A helical phenylalanine, surrounded by binder side chains, stood out in the site on the target, an Hpt domain-containing protein from Vibrionaceae. The starting design was a 90-residue minibinder. All structures and changes in binding described here came from computation, not experiment.

Target sequence: MPELIQFYIIESKERVGIISKAEKEKDFQTLEFETHTLGSSALTLGNIALSAISREIELHCMQQQFDEALEKSALLPDIASKSFSALETRNAQGFTK

Starting binder: MSEEVRELAREYREVRRNFGGEPDPGVREIFERAVELLDESEDENDRAILAYIIEQMADLLIEVLYPGNPELARIAREYQDQAIAMLRSL

Backbone model:
């Protein structure tokens, strides 16, 4: 489990960067795809808050609510950073039980 | 981490980085290899990484690459569900 958590965090930080670039460029196709992917991976790892915001952004893109998608995307990096820090802290405390 | 799992994880990252939204035989190949390695692996860290790769590649197969292929989707979903169950038990 500890190695998976690091693998997930490394991959997901890269994905947040791609999402931020897509938000700045108003690349809604990339934004929709990457928030789908992040929502799926975050849910799989039990990272509920990150999954929830990612799913909201994806849904806004699918419904062509682009202003809403951009607004939520701007919030994502802070939510992701907090989520990764919490997961890193739990990983460092161990899953020894 | 076994060298085989490390190599597969590297290939997985490469495919995810370069994914352009088009059918990519690399996705299916990585999915199938991860399933084989999971069957052979005893190390819990390796098994967790392989299950995650299976889940992620199955998601691509189901949702992005082959949305109109119900037989592939059924097979991929079956493995996806097993992978999620494994990860939740860790």
């Amino acid at each position: 489990m500890p190695e998976l958590i690091q693998f997930y965090i490394i991959e997901s930080k890269e994905r947040v960067g791609i999402i931020s670039k897509a938000e700045k460029e108003k690349d809604f196709q990339t934004l929709e795809f990457e928030t789908h992917t992040l929502g799926s991976s975050a849910l799989t790892l039990g990272n509920i808050a990150l999954s929830a915001i990612s799913r909201e952004i994806e849904l806004h893109c699918m419904q062509q609510q682009f202003d809403e998608a951009l607004e939520k995307s701007a919030l994502l990096p802070d939510i992701a950073s907090k989520s990764f820090s919490a997961l890193e802290t739990r990983n460092a405390q161990g899953f020894t039980k | 981490m076994s060298e085989e799992v490390r190599e597969l994880a590297r290939e997985y990252r490469e495919v995810r980085r370069n994914f352009g939204g088009e059918p990519d035989p690399g996705v299916r190949e990585i999915f199938e290899r991860a399933v084989e390695l999971l069957d052979e692996s005893e190390d819990e860290n390796d098994r967790a990484i392989l299950a995650y790769i299976i889940e992620q590649m199955a998601d691509l197969l189901i949702e992005v690459l082959y949305p109109g292929n119900p037989e592939l989707a059924r097979i991929a979903r079956e493995y996806q569900d097993q992978a999620i169950a494994m990860l939740r038990s860790l």

That residue, target Phe7, met binder helices 1 and 3. Helix 3 stretched from the target's N-terminus to target Phe33 and His36. All mutations were in the binder.

## Mutant 1

Binder Asn45, in helix 3, hydrogen-bonded to the backbone of target Met1 and lay against target Glu3. With p.Asn45Asp, the design ranked about level with the start, which remained the running best. Aspartate kept both contacts, and placing its negative charge near target Glu3 had no evident cost.

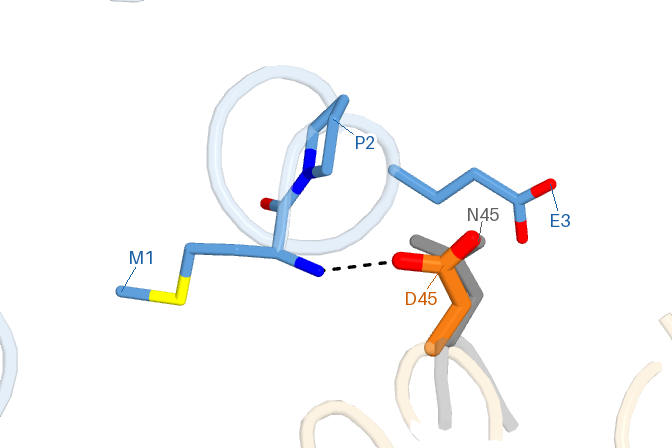
The p.Asn45Asp site, with the old side chain gray, the new one orange, and target Met1, Pro2 and Glu3 blue. In every panel, a dashed line is a polar contact in that particular model; the text follows the consensus of the predictions, so the two can differ.

## Mutant 2

The mutation p.Glu55Gln replaced a helix 3 glutamate that hydrogen-bonded to target Ser40 and Thr44. The mutant was predicted to bind more tightly and became the running best. Glutamine kept those bonds and also packed against target Thr44. A neutral amide probably costs less to bury beside these hydroxyls than a carboxylate does.

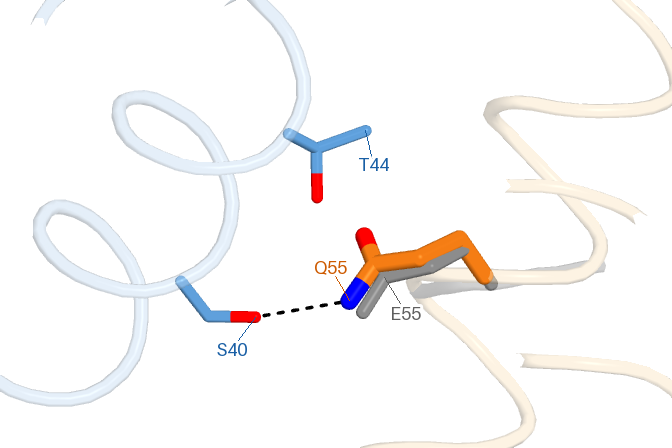
The p.Glu55Gln site with target Ser40 and Thr44.

## Mutant 3

In p.Leu60Ile, a helix 3 leucine resting on target Phe33 was exchanged for its isomer. The design ranked lower and was dropped. Isoleucine still met the ring, but binder Arg16, Tyr52 and Gln56 lost contact with target Thr37, Leu45 and Ser41, respectively. Branching near the backbone may have disturbed the fit in this background.

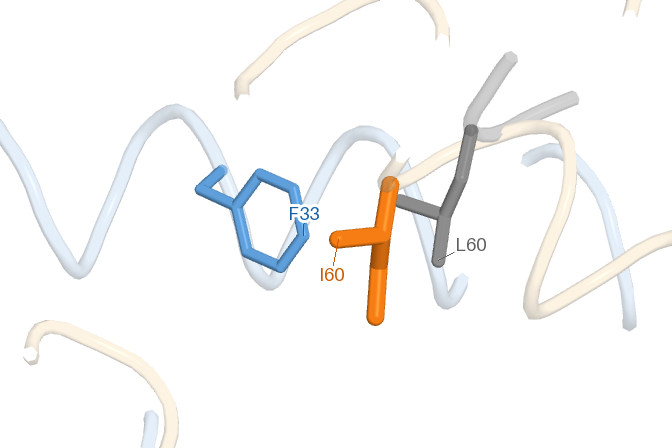
The p.Leu60Ile site with target Phe33.

## Mutant 4

This mutant carried p.Arg13Asn + p.Phe19Leu + p.Gln56Asn. Binder Arg13 (helix 1) had lain on target Phe7 and formed a salt bridge with target Glu14, while binder Phe19 (loop) and Gln56 (helix 3) had touched target Phe33 and Ser41, respectively. It was a far poorer predicted binder and was discarded.

Binder Asn13 and Leu19 kept their aromatic partners, but the salt bridge vanished, Asn56 only grazed target Ser41, and binder Val64 left target Phe33. Shorter reach and lost charge plausibly both contributed.

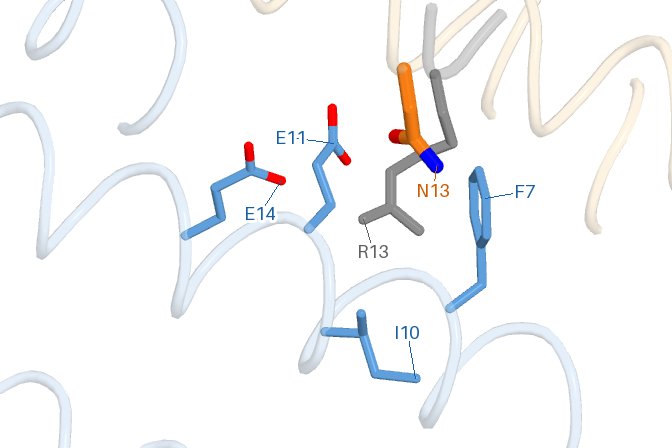
The p.Arg13Asn site with target Phe7, Ile10, Glu11 and Glu14.

## Mutant 5

Next came p.Arg10Glu + p.Ile49Met + p.Gln56Leu. Binder Arg10 (helix 1) had no lasting target partner; in helix 3, Ile49 touched target Glu3 and Leu4, and Gln56 touched target Ser41. Predicted binding was essentially unchanged, and the running best stood.

Binder Glu10 stayed out of contact, Met49 met target Leu4 and Phe7, and Leu56 kept target Ser41. The binder's own Met1 also reached target Glu3. The mutations may have been individually neutral or offset one another.

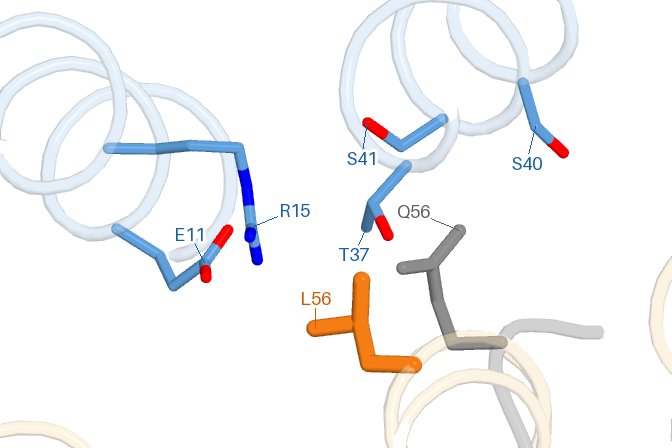
The p.Gln56Leu site with target Glu11, Arg15, Thr37, Ser40 and Ser41.

## Mutant 6

The pair p.Gly21Arg + p.Leu60Ile altered a loop glycine clear of the target and the leucine on target Phe33. It was expected to reduce affinity greatly and was not kept. Binder Arg21 found no stable partner, and Ile60 stayed on the ring. The isoleucine had already ranked lower alone, but the contacts did not explain the larger drop.

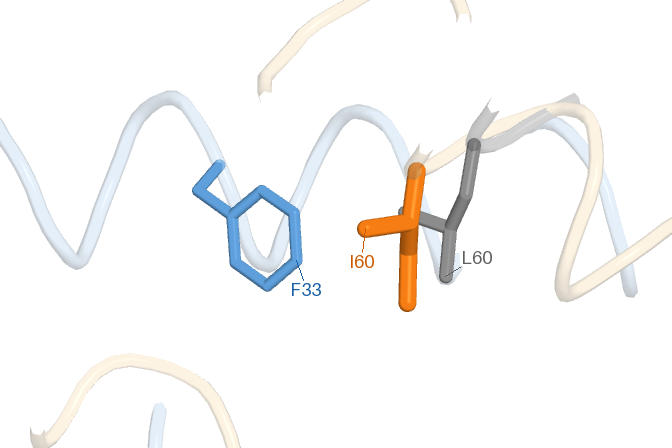
The p.Leu60Ile site beside target Phe33.

## Mutant 7

In helix 3, p.Gln56Leu + p.Glu63Tyr replaced residues lying against target Ser41 and His36, respectively. The mutant ranked higher, and both mutations joined Gln55 in the running best.

Binder Leu56 now rested on target Glu11, and Tyr63 on target Phe33 and His36. Binder Ile53 reached target Phe7, and Gln55 bonded to the target Ser40 backbone. Binder Arg16 traded its hydrogen bond to target Thr37 for a salt bridge with target Glu34, while binder Arg17 and Phe19 released target Glu14 and Phe33. Aromatic packing by the tyrosine was a plausible source of the gain, though neither mutation was tested alone.

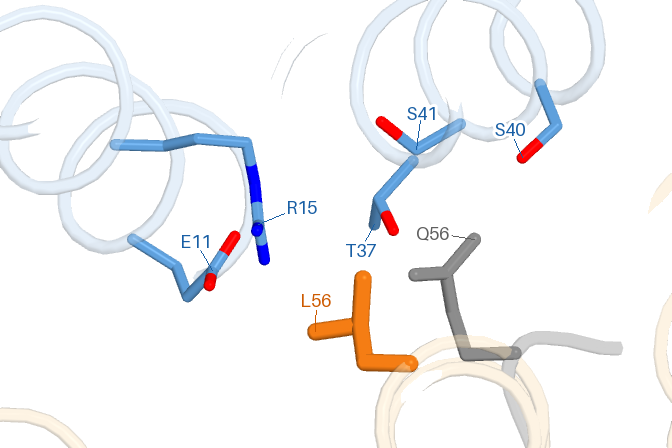
The p.Gln56Leu site among target Glu11, Arg15, Thr37, Ser40 and Ser41.

## Mutant 8

With p.Asn45Arg, a positive charge replaced the amide that contacted target Glu3 and the target Met1 backbone. The ranking hardly moved, so asparagine stayed. Arginine formed a salt bridge with target Glu3 but gave up the backbone hydrogen bond, and binder Ile49 gained target Phe7. The exchange of polar contacts appeared roughly even.

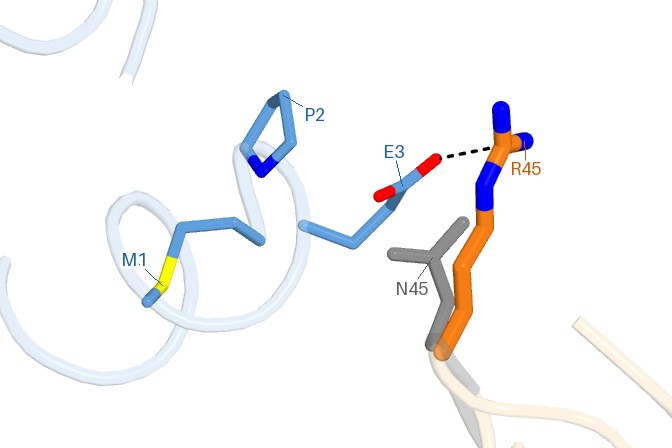
The p.Asn45Arg site with target Met1, Pro2 and Glu3.

## Mutant 9

In the running best, Asp59 of helix 3 touched target Phe33 and hydrogen-bonded to target Thr37; p.Asp59Glu lengthened it by one carbon. The mutant was predicted to bind more weakly and was set aside. Glutamate kept the ring contact but bonded to target His36 instead, while binder Gln55 gained a hydrogen bond to target Ser40. The shorter acid probably suited the spacing here better.

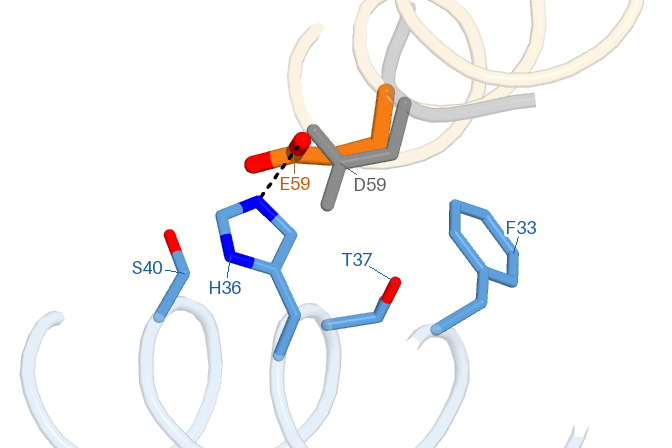
The p.Asp59Glu site with target Phe33, His36, Thr37 and Ser40.

## Mutant 10

Of the residues changed in p.Met57Ala + p.Leu60Ile + p.Ala73Val, Leu60 touched target Phe33, whereas Met57 (helix 3) and Ala73 (helix 4) made no persistent target contact. The combination was expected to enhance affinity and became the running best.

Binder Ile60 stayed on the ring, and Ala57 and Val73 remained off the interface. Binder Arg17 regained its salt bridge with target Glu14, Ile49 and Gln55 packed against target Phe7 and Thr44, and binder Tyr12 lost its hydrogen bond to target Glu11. Since p.Leu60Ile had ranked lower before, its companions or the Leu56 and Tyr63 acquired in between may have changed how helix 3 settled.

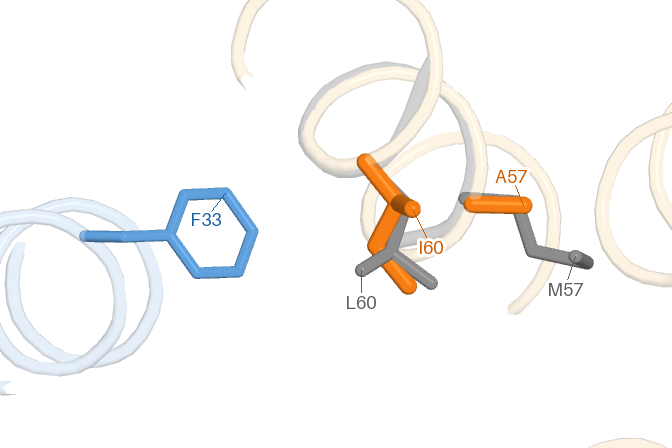
The p.Leu60Ile and p.Met57Ala sites with target Phe33.

## Mutant 11

Along helix 3, p.Asn45Arg + p.Ile49Met + p.Asp59Glu changed the partners of target Met1 and Glu3, target Leu4 and Phe7, and target Phe33 and Thr37, respectively. A poorer predicted binder resulted, leaving the running best in place.

Binder Arg45 formed a salt bridge with target Glu3, Met49 added that residue to its contacts, and Glu59 again switched its hydrogen bond to target His36. Binder Ala48 and Leu87 lost target Leu4, and binder Ile53 lost target Phe7. The outcome was consistent with p.Asp59Glu alone, though the others may have contributed.

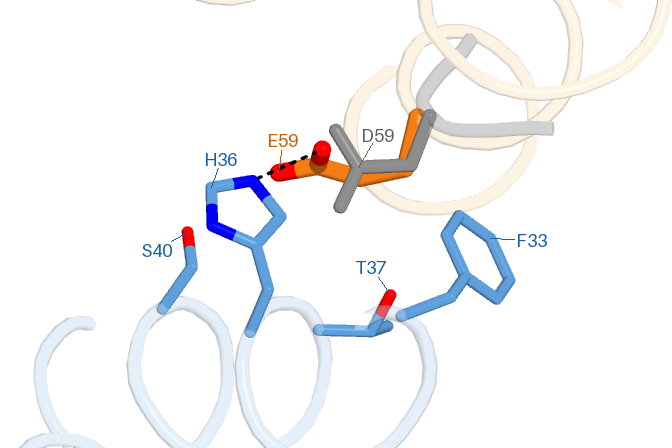
The p.Asp59Glu site among target Phe33, His36, Thr37 and Ser40.

## Mutant 12

This mutant combined p.Met1Pro + p.Asn45Arg + p.Leu56Asn. The binder's terminal Met1 had touched target Glu3, its Asn45 target Met1 and Glu3, and its Leu56 target Glu11. It ranked far lower and was discarded.

Binder Pro1 and Arg45 both met target Glu3, the latter with a salt bridge, and Asn56 moved to target Thr37. Despite some new contacts elsewhere, binder Ile49, Tyr52 and Gln55 lost packing against target Leu4, Ser41 and Thr44. Asn56 had also featured in an earlier steep fall, making it a suspect, although it was never isolated.

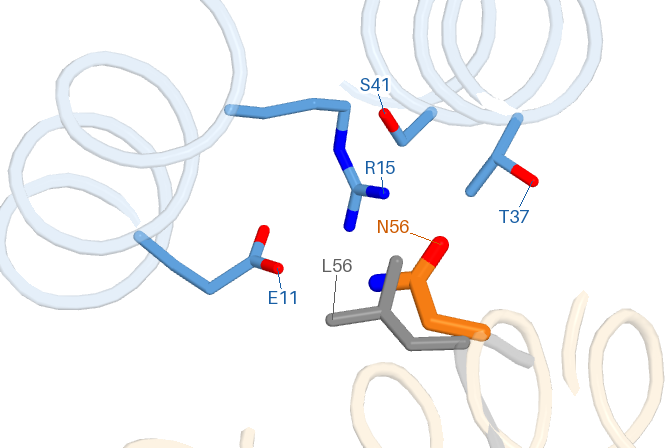
The p.Leu56Asn site with target Glu11, Arg15, Thr37 and Ser41.

## Mutant 13

Before p.Phe19Lys + p.Ile53Glu + p.Arg88Lys, binder Phe19 had no regular target partner, Ile53 (helix 3) lay on target Phe7, and Arg88 (helix 4) just brushed target Leu43 and Thr44. The mutant was predicted to bind much more weakly and was dropped.

The binder shifted on the target, and its Ala9 and Arg13 lost target Phe7. Binder Lys19 reached target Gln29, while Lys88 held no contact. Binder Glu53 stayed on target Phe7 but sat near target Glu11, suggesting charge repulsion and a poorly solvated acid as possible causes.

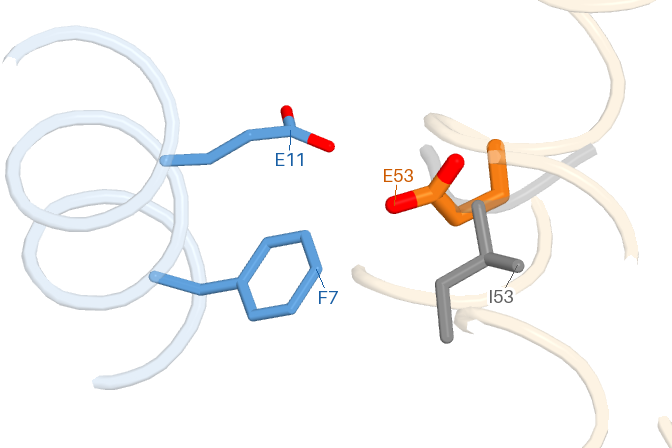
The p.Ile53Glu site with target Phe7 and Glu11.

## Mutant 14

The single mutation p.Leu56Glu put an acid in place of the leucine resting on target Glu11. It was expected to reduce affinity sharply, and leucine was retained.

Glutamate formed a salt bridge with target Arg15, hydrogen-bonded to target Ser41 and touched target Thr37. However, target Glu11 lost its packing with binder Tyr12 and its hydrogen bond with binder Tyr52, and binder Arg13 moved its salt bridge from target Glu14 to Glu11. The new polar contacts probably could not repay burying a charge and rearranging this network.

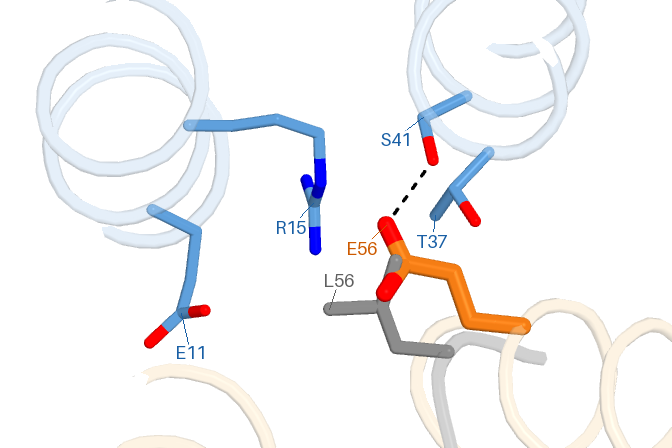
The p.Leu56Glu site with target Glu11, Arg15, Thr37 and Ser41.

## Mutant 15

Here p.Gly21Arg was tried alone, at the loop glycine clear of the target. Predicted affinity stayed about the same, as did the running best. Arginine likewise made no lasting contact, so this position seemed to matter little in this background.

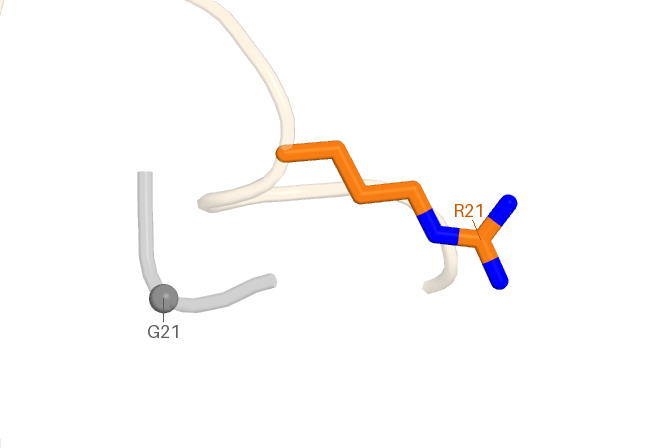
The p.Gly21Arg site, with the old binder overlaid on the new pose and no target residue near enough to draw.

## Mutant 16

With p.Ile60Val, the side chain on target Phe33 lost one carbon. The mutant ranked alongside the running best and was not adopted. Valine still reached the ring, although binder Tyr12 lost its packing against target Glu11. The smaller hydrophobic side chain apparently sufficed.

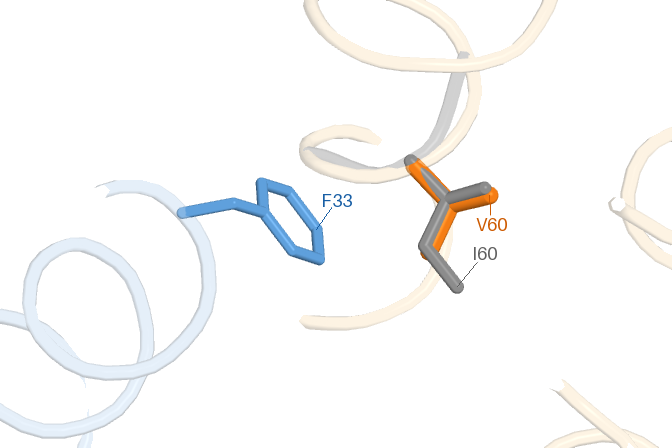
The p.Ile60Val site with target Phe33.

## The overall best

Mutant 10 was the overall best, carrying p.Glu55Gln + p.Gln56Leu + p.Met57Ala + p.Leu60Ile + p.Glu63Tyr + p.Ala73Val. It ranked far higher than the start, and its interface was predicted with confidence.

Final binder: MSEEVRELAREYREVRRNFGGEPDPGVREIFERAVELLDESEDENDRAILAYIIQLAADILIYVLYPGNPELVRIAREYQDQAIAMLRSL

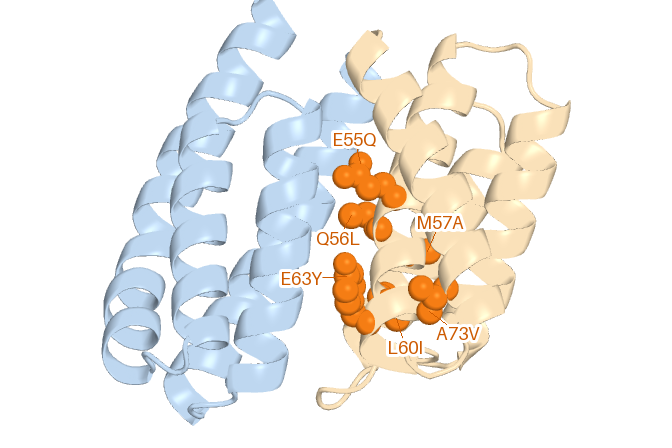
The final complex, with the target pale blue, the binder pale orange, and side chains that differ from the start as orange spheres.

## What this target wants

The predictions favored a largely uncharged face on binder helix 3. Its Ala48, Ile49 and Ile53 covered target Leu4 and Phe7, while its Tyr52, never mutated, packed broadly and hydrogen-bonded to target Glu11. Further along, the preferred binder residues were a neutral Gln55 beside target Thr44, a hydrophobic Leu56 against target Glu11, and a short acid, Asp59, at target Thr37. An aromatic Tyr63 over target Phe33 and His36 was favored together with Leu56. Binder position 60 met target Phe33 with an aliphatic side chain whose best shape depended on the background. From helix 1, binder Arg13, Arg16 and Arg17 complemented target Glu14 and Glu34, while position 45 in helix 3 tolerated either charge.

The predictions disfavored glutamate at binder positions 56 and 59. Combinations containing binder Asn56, Asn13 or Glu53 also fared badly, with individual blame less certain. A new salt bridge was not enough to improve predicted binding, and the better designs preserved the packing around target Leu4, Phe7 and Phe33.